The surface this nanobody covers is mostly helical, with a short stretch of loop, and it mixes charged side chains with hydrophobic ones. It belongs to a putative chorismate mutase, of which the sequence here may be a single domain.

Target sequence: MDLADIRREIDQVDDELVNLLEKRMELVSQVVAYKQSSGRAILDRAREQAILDKVAAHVENKQYVETIVDSFADLMRHSREYQNKNLS

Starting nanobody: EVQLVESGGGLVQPGGSLTLSCAASGFTFSDSDLAWYRQAPGKKRELVAAIDYLGNTDYMDSVKGRFTISRDNAKNSVYLQMNSLRAEDTAVYYCARERPSYFRPVSWGQGTLVTVSS

Predicted structure:
């Protein structure tokens, strides 16, 4: 498989990732609505740590565990940024 | 080199107040998460309060309503305002830098002693 073929397969995976990320953001928007009505804090360290632990446990090829966990840490960081913008 | 320098510790009576300060250098402060931890003699170091790079905060249950963490990105500093101090708050307090969303310190200060005693 040459580089062009590898990139084509990555593009297909990325299309699926975009769809999943959009679904995740729809749920984050429901969290925003809940927090607006309840006054709950955006940062919940225990919850975020639990997500990272679950992600690490689900990764089958442990060669990738650090990179995938880092990606989820960034995902949650951006989620907090979105929540800050949409909670006044 | 990364440095975190705590100050403001001392002896205080129960019900009193102290403000701890931590001056940071050697890293991009505005992109970092900061936290205060404490360690009493013979006990494990425990999280007291955290503030992410966006300013969102989280506290251990026993200090909620009494302690306030804050940051000043222009001064590269993080603070812990401690009110209504109790004997169980006696500990060495440590400033820590954390990678965002990892909730584990990657750098520590030297610590500042807080003693709450009659």
């Amino acid at each position: 498989m040459d580089l062009a073929d590898i990139r084509r397969e990555i593009d297909q995976v990325d299309d699926e990732l975009v769809n999943l990320l959009e679904k995740r953001m729809e749920l984050v928007s429901q969290v925003v609505a809940y927090k607006q009505s309840s006054g709950r804090a955006i940062l919940d360290r225990a919850r975020e740590q639990a997500i990272l632990d679950k992600v690490a446990a689900h990764v089958e090829n442990k060669q990738y565990v650090e990179t995938i966990v880092d990606s989820f840490a960034d995902l949650m960081r951006h989620s907090r940024e979105y929540q800050n913008k949409n909670l006044s | 080199e990364v440095q975190l320098v705590e100050s403001g510790g001392g002896l205080v009576q129960p019900g009193g107040s102290l403000t701890l300060s931590c001056a940071a250098s050697g890293f991009t402060f505005s992109d970092s998460d900061l936290a205060w931890y404490r360690q009493a003699p013979g006990k494990k170091r425990e999280l007291v309060a955290a503030i992410d790079y966006l300013g969102n905060t989280d506290y251990m249950d026993s200090v909620k309503g009494r302690f306030t963490i804050s940051r000043d990105n222009a001064k590269n500093s993080v603070y812990l305002q401690m009110n209504s101090l109790r004997a169980e708050d006696t500990a060495v307090y440590y400033c820590a830098r954390e990678r965002p969303s990892y909730f584990r310190p990657v750098s520590w200060g030297q610590g500042t002693l807080v003693t709450v005693s009659s």

Nothing here is measured: every structure and outcome is a computed prediction. Residues are numbered sequentially along each chain, without an antibody numbering scheme, and CDR1, CDR2 and CDR3 are the binder's variable loops. Each step mutates the best design so far and is compared with it.

## Step 1: E98D

Q: The starting design has no reliable pose, so the contacts of E98, in CDR3, are unknown. In which direction does E98D push predicted binding?

A: Upward, and the mutation is kept. D98 forms a salt bridge with target R45. The charge is unchanged, so the shorter side chain probably positions it better.

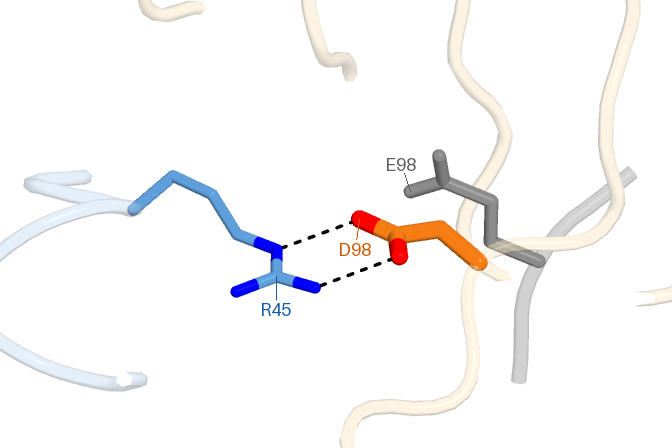
E98D near target R45, with the old side chain gray, the new one orange and the target blue. Throughout, dashed lines are the polar contacts of just the one model drawn; the discussion ignores those that don't recur across predictions.

## Step 2: D33F and P100V

Q: In CDR1, D33 forms a salt bridge with target R77, while P100 in CDR3 rests against target L52. Is D33F with P100V a gain or a loss for binding?

A: A predicted loss, so neither is kept. The pose becomes uncertain. Losing the charge pair may matter, but the two effects cannot be separated.

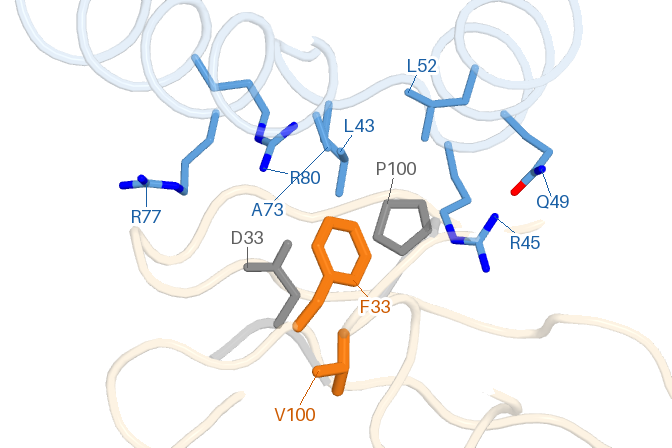
D33F and P100V, with target residues including L52, R77 and R80.

## Step 3: D52S

Q: The binder's D52, in CDR2, lies against target R80 and forms a salt bridge with it. Would the D52S variant lose grip?

A: Yes, its predicted grip loosens greatly, and D52 stays. No dependable pose remains. Serine is short and neutral, which suggests that an acid reaching target R80 is important.

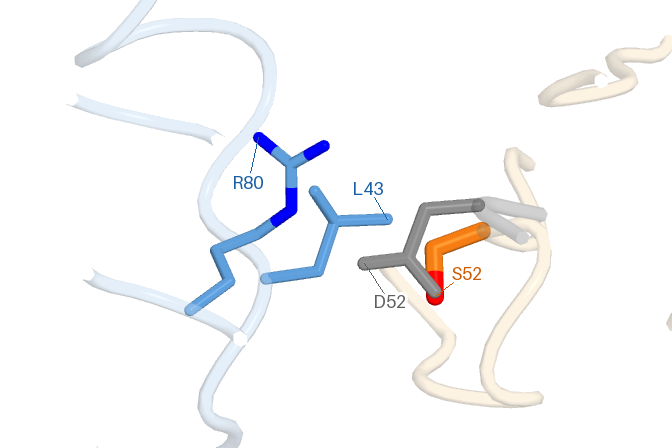
D52S beside target L43 and R80.

## Step 4: D98Y and R104F

Q: CDR3 makes salt bridges from D98 to target R45 and from R104 to target D70. Which way do D98Y and R104F move modelled binding?

A: Downward, and both are dropped. The binder cannot be placed reliably, plausibly because aromatic rings replace both charged partners.

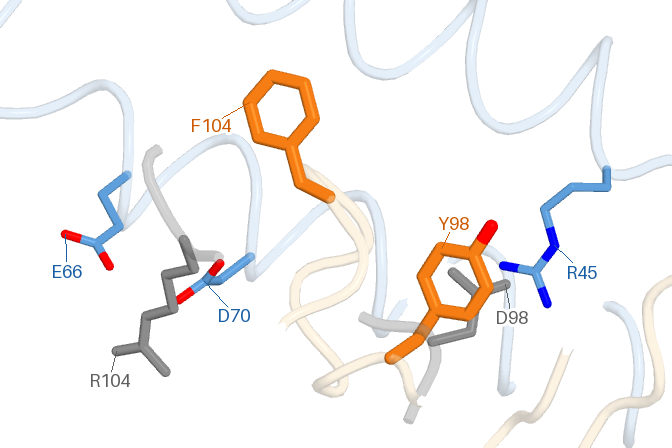
D98Y and R104F with target R45, E66 and D70.

## Step 5: D52L and P100Q

Q: Binder D52 pairs with target R80, and binder P100 touches target L52. Would you call D52L with P100Q a gain or a loss?

A: A large predicted loss, so neither carries forward. The pose is unsettled. Leucine is close to aspartate in size but uncharged, so the result fits step 3, although P100Q may contribute.

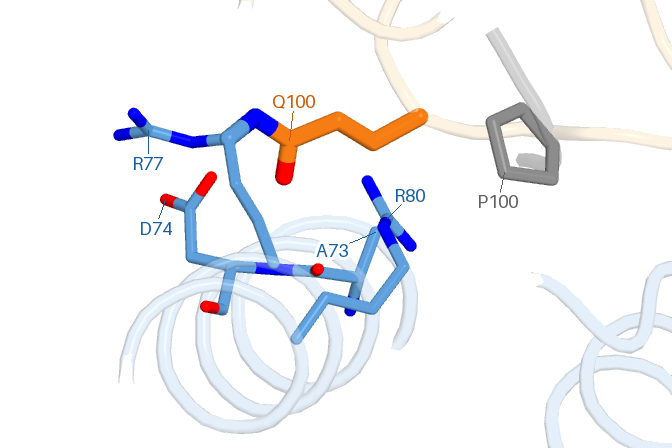
P100Q near target A73, D74, R77 and R80, with the old binder overlaid on the new pose.

## Step 6: D58E and S101N

Q: In CDR2, D58 touches target L43 and hydrogen-bonds to the backbone of target R45, close to the like-charged target D44. In CDR3, S101 hydrogen-bonds to target D70. Would D58E with S101N weaken the hold?

A: Yes, the computed hold weakens, and the pair is set aside. There is no trustworthy pose. Both side chains grow longer, which might misalign their hydrogen bonds.

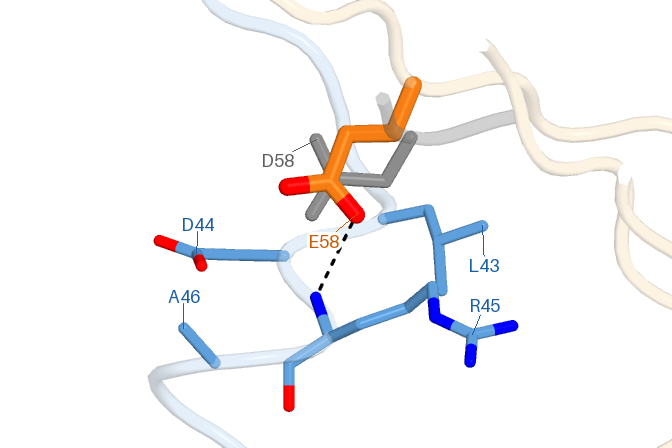
D58E beside target L43, D44, R45 and A46.

## Step 7: L54Q and D58Y

Q: L54, in CDR2, lies against target R80, E81 and N84, while binder D58 meets target L43 and R45. Where do L54Q and D58Y send predicted binding?

A: Downward, so both are discarded. With no clear pose, lost hydrophobic packing and a lost backbone hydrogen bond are only candidate causes.

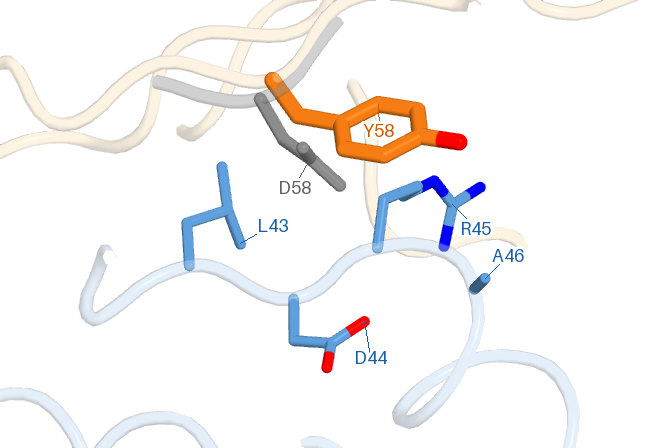
D58Y beside target L43, D44, R45 and A46.

## Step 8: D33W and N56H

Q: Binder D33 pairs with target R77. N56, in CDR2, touches target I42 and hydrogen-bonds to target N84. Do D33W and N56H amount to a gain or a loss?

A: A large computed loss, and neither is kept. The binder's placement becomes doubtful. The bulkier rings may crowd the interface while removing polar contacts.

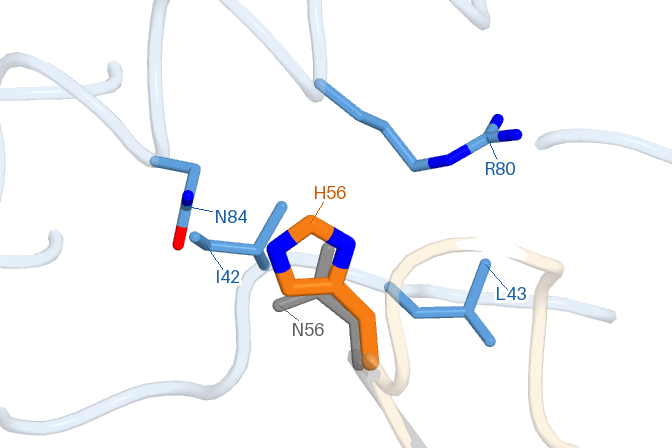
N56H among target I42, L43, R80 and N84.

## Step 9: D31K, D98L and R104K

Q: D31, in CDR1, has a backbone hydrogen bond to target R77, and binder D98 and R104 pair with target R45 and D70. Would D31K, D98L and R104K together loosen the grip?

A: Yes, the modelled grip loosens, and all are dropped. No firm pose emerges. Removing acids and adding positive charge near target arginines is a plausible cause.

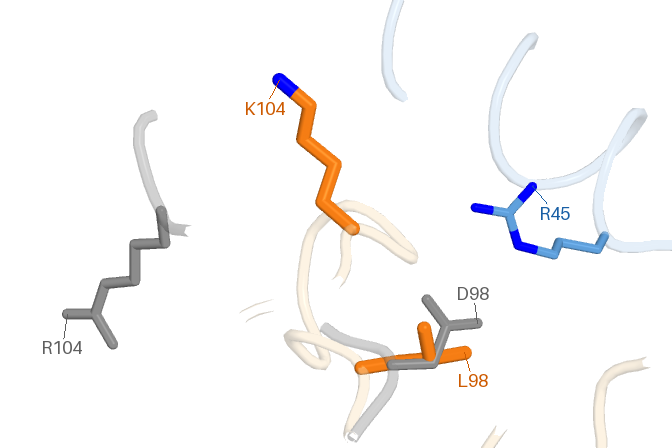
R104K and D98L with target R45, the old binder overlaid on the new pose.

## Step 10: A50V and P105E

Q: A50, in CDR2, only grazes target L43, and P105, in CDR3, has no lasting target contact. In which direction do A50V and P105E push predicted binding?

A: Upward, and both join the best design so far. V50 packs against target L43 and R45, while E105 finds no steady partner. Binder D58 and R99 also settle against target R45, the latter despite its like charge. Valine probably fills spare room, though neither mutation is tested alone.

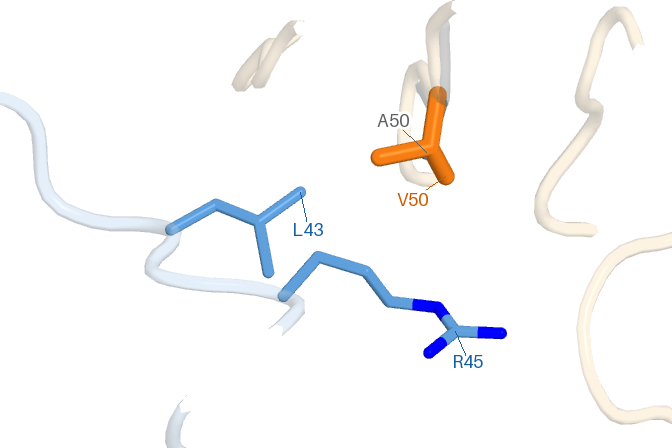
A50V beside target L43 and R45.

## Step 11: Y53D

Q: Y53, in CDR2, rests on target R77 and E81 and hydrogen-bonds to the latter. Is Y53D a gain or a loss, in your view?

A: Seemingly neither; the prediction is a wash, and Y53 stays. The new aspartate forms a salt bridge with target R77 while binder D33 loses its own, and packing shifts elsewhere. One acid apparently stands in for another.

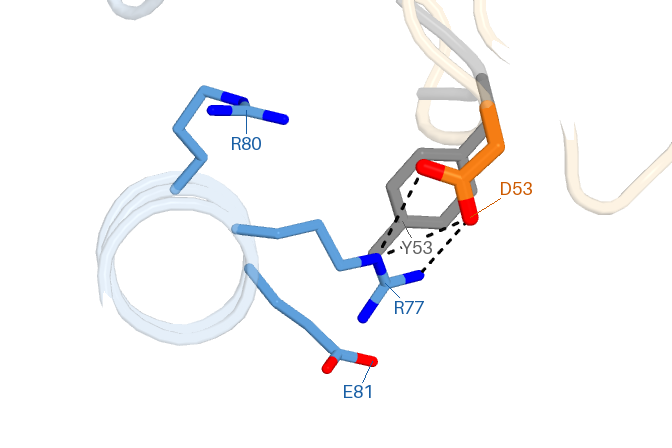
Y53D with target R77, R80 and E81.

## Step 12: S101N

Q: Binder S101 now only brushes target E66 and D70. If the S101N variant were made, would it lose grip?

A: No, its expected grip is about the same, and it is not adopted. Asparagine brushes the same residues, which likely explains the lack of change.

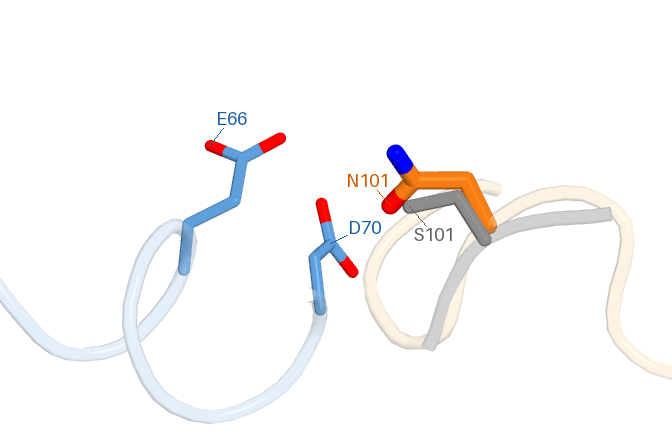
S101N near target E66 and D70.

## Step 13: Y53V, D58Y and S101N

Q: Binder Y53 contacts target R77 and E81, binder D58 contacts target L43 and R45, and binder S101 skims target E66 and D70. Which way do Y53V, D58Y and S101N move computed binding?

A: Downward, so none is kept. V53 has no steady contact, Y58 keeps the packing but loses the backbone hydrogen bond, and binder N56 loses its bond to target N84. These losses seem to outweigh a new hydrogen bond from N101 to target D70.

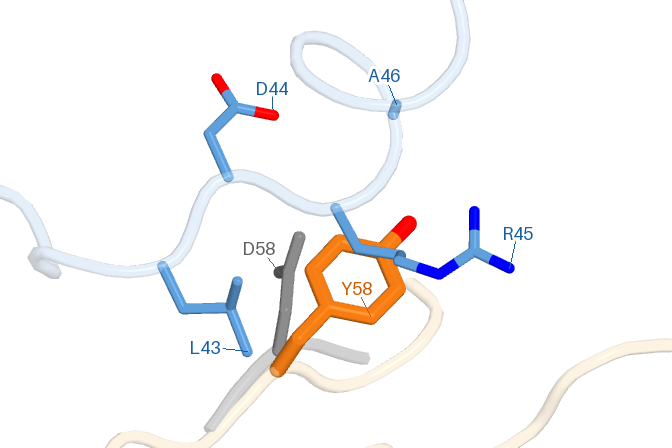
D58Y with target L43, D44, R45 and A46.

## Step 14: D33F and P100V

Q: Binder D33 now forms salt bridges with target R77 and R80, while binder P100 has no stable contact. In this setting, is D33F with P100V a gain or a loss?

A: A large predicted loss, and the pair is dropped. F33 lies against target L43, R45 and R80, and V100 grazes target L52 and A73. Binder L47, V50 and Y53 each lose some packing. The ring probably disturbs its neighbors as well as removing the salt bridges.

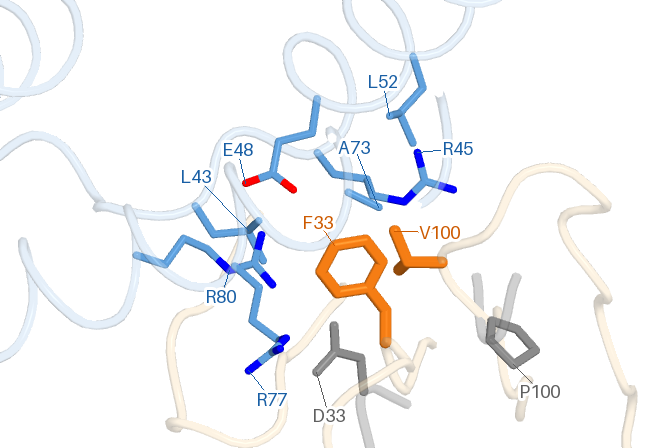
D33F and P100V, with target residues including L43, R45, L52, R77 and R80.

## Step 15: D31A

Q: Binder D31 hydrogen-bonds through its backbone to target R77. Would D31A cost the binder any grip?

A: No, the predicted grip stays about level, and D31 is retained. Alanine makes the same backbone bond, so the side chain appears to matter little.

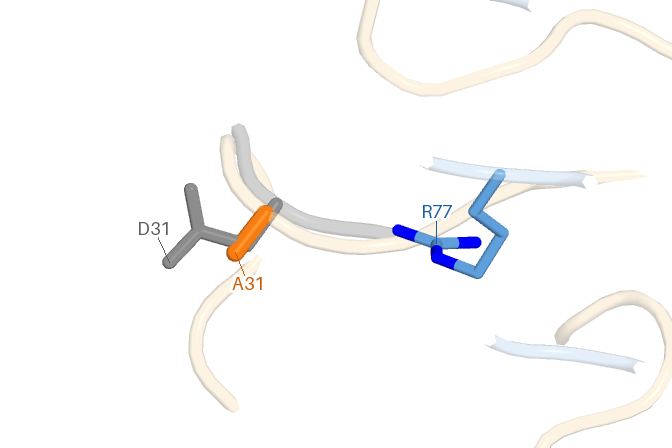
D31A beside target R77.

## Step 16: D98I

Q: Binder D98 both packs against target R45 and pairs with its charge. Where does D98I send modelled binding?

A: Sharply downward, so D98 stays. No convincing pose survives. Isoleucine cannot form a salt bridge, and together with step 1 this suggests that the site needs both negative charge and short reach.

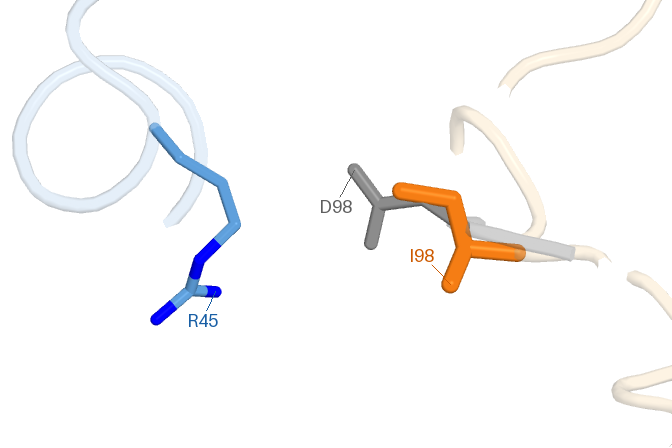
D98I beside target R45.

## Step 17: Y53D, P100V and Y102P

Q: Binder Y53 touches target R77 and E81, and binder P100 lacks a steady partner. Y102, in CDR3, lies across target L52, D53, A56 and V69, hydrogen-bonding to that aspartate. Are Y53D, P100V and Y102P together a gain or a loss?

A: A predicted gain, and all three carry forward. V100 packs against target R45, E48, Q49 and L52, while P102 just reaches target V69. Binder D53 takes over the salt bridge to target R77 from binder D33, and binder R104 regains its bridge to target D70. Y53D alone is neutral, so a reshaped CDR3 may be responsible.

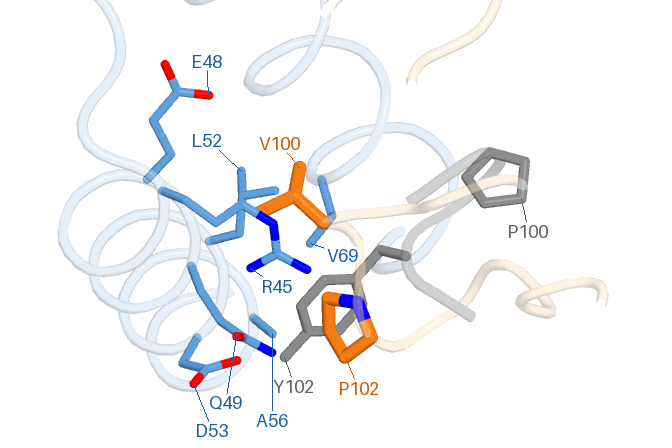
Y102P and P100V, with target residues including R45, E48, Q49, L52 and V69.

## Step 18: R99T and S101N

Q: In CDR3, R99 lightly touches target R45, and S101 skims target L52, V69 and D70. Would R99T with S101N loosen the grip?

A: No, the computed grip tightens, and both are kept. N101 hydrogen-bonds to target D70, and T99 still only grazes target R45. Binder Y37, in the framework, gains a hydrogen bond to that arginine, and some packing shifts. Less charge repulsion and the new bonds may both help, although S101N alone is neutral in step 12.

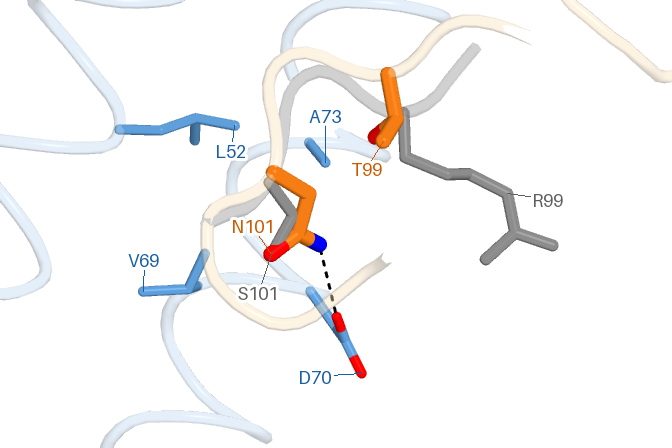
S101N and R99T with target L52, V69, D70 and A73.

## Step 19: F103W and R104I

Q: In CDR3, F103 sits on target V65, E66 and V69, and R104 pairs with target D70. In which direction do F103W and R104I push predicted binding?

A: Downward, and neither is kept. W103 additionally reaches target A56, but I104 has no steady contact and binder P102 loses its packing on target V69. The missing salt bridge probably costs more than the larger ring adds.

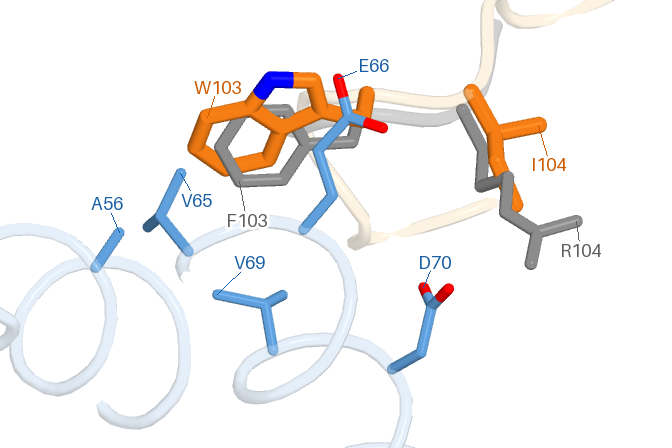
F103W and R104I with target A56, V65, E66, V69 and D70.

## The resulting design

The best design overall comes from step 18 and carries A50V, Y53D, E98D, R99T, P100V, S101N, Y102P and P105E. It is predicted to bind far better than the start, with moderate confidence in its interface.

Final sequence: EVQLVESGGGLVQPGGSLTLSCAASGFTFSDSDLAWYRQAPGKKRELVAVIDDLGNTDYMDSVKGRFTISRDNAKNSVYLQMNSLRAEDTAVYYCARDTVNPFREVSWGQGTLVTVSS

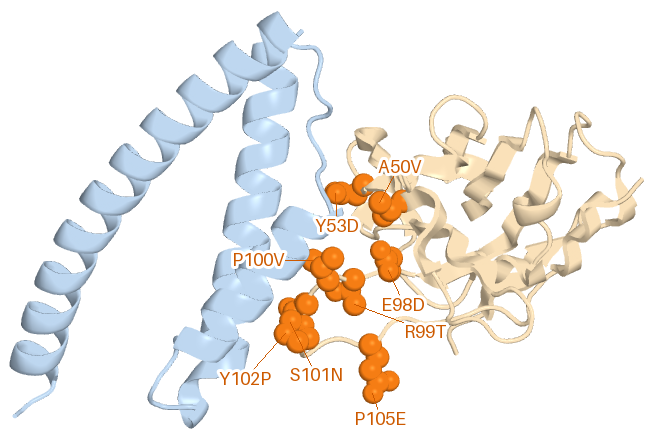
The final complex, with the target pale blue, the binder pale orange and mutated side chains as orange spheres.

## What this target wants

The predictions favor short acids facing the target's arginines. The clearest cases are binder D98 with target R45 and binder D52 with target R80, where single neutral replacements are very costly. Target R77 can pair with an aspartate at binder position 33 or 53.

Around these charges, the favored design places hydrophobic side chains: binder L47, V50 and V100 against target R45, binder L54 along target R77, R80 and E81, and binder P102 and F103 around target V69. Hydrogen bonds from binder Y37 and D58 also hold target R45, while binder N101 and R104 engage target D70. Support for these positions is weaker, resting mostly on modelled contacts and combined mutations.

The predictions argue against removing the acid at binder position 52 or 98. They also disfavor every combination tried that puts an aromatic ring at binder position 33 or replaces binder D58 or R104. In these variants, extra bulk does not appear to repay a lost salt bridge.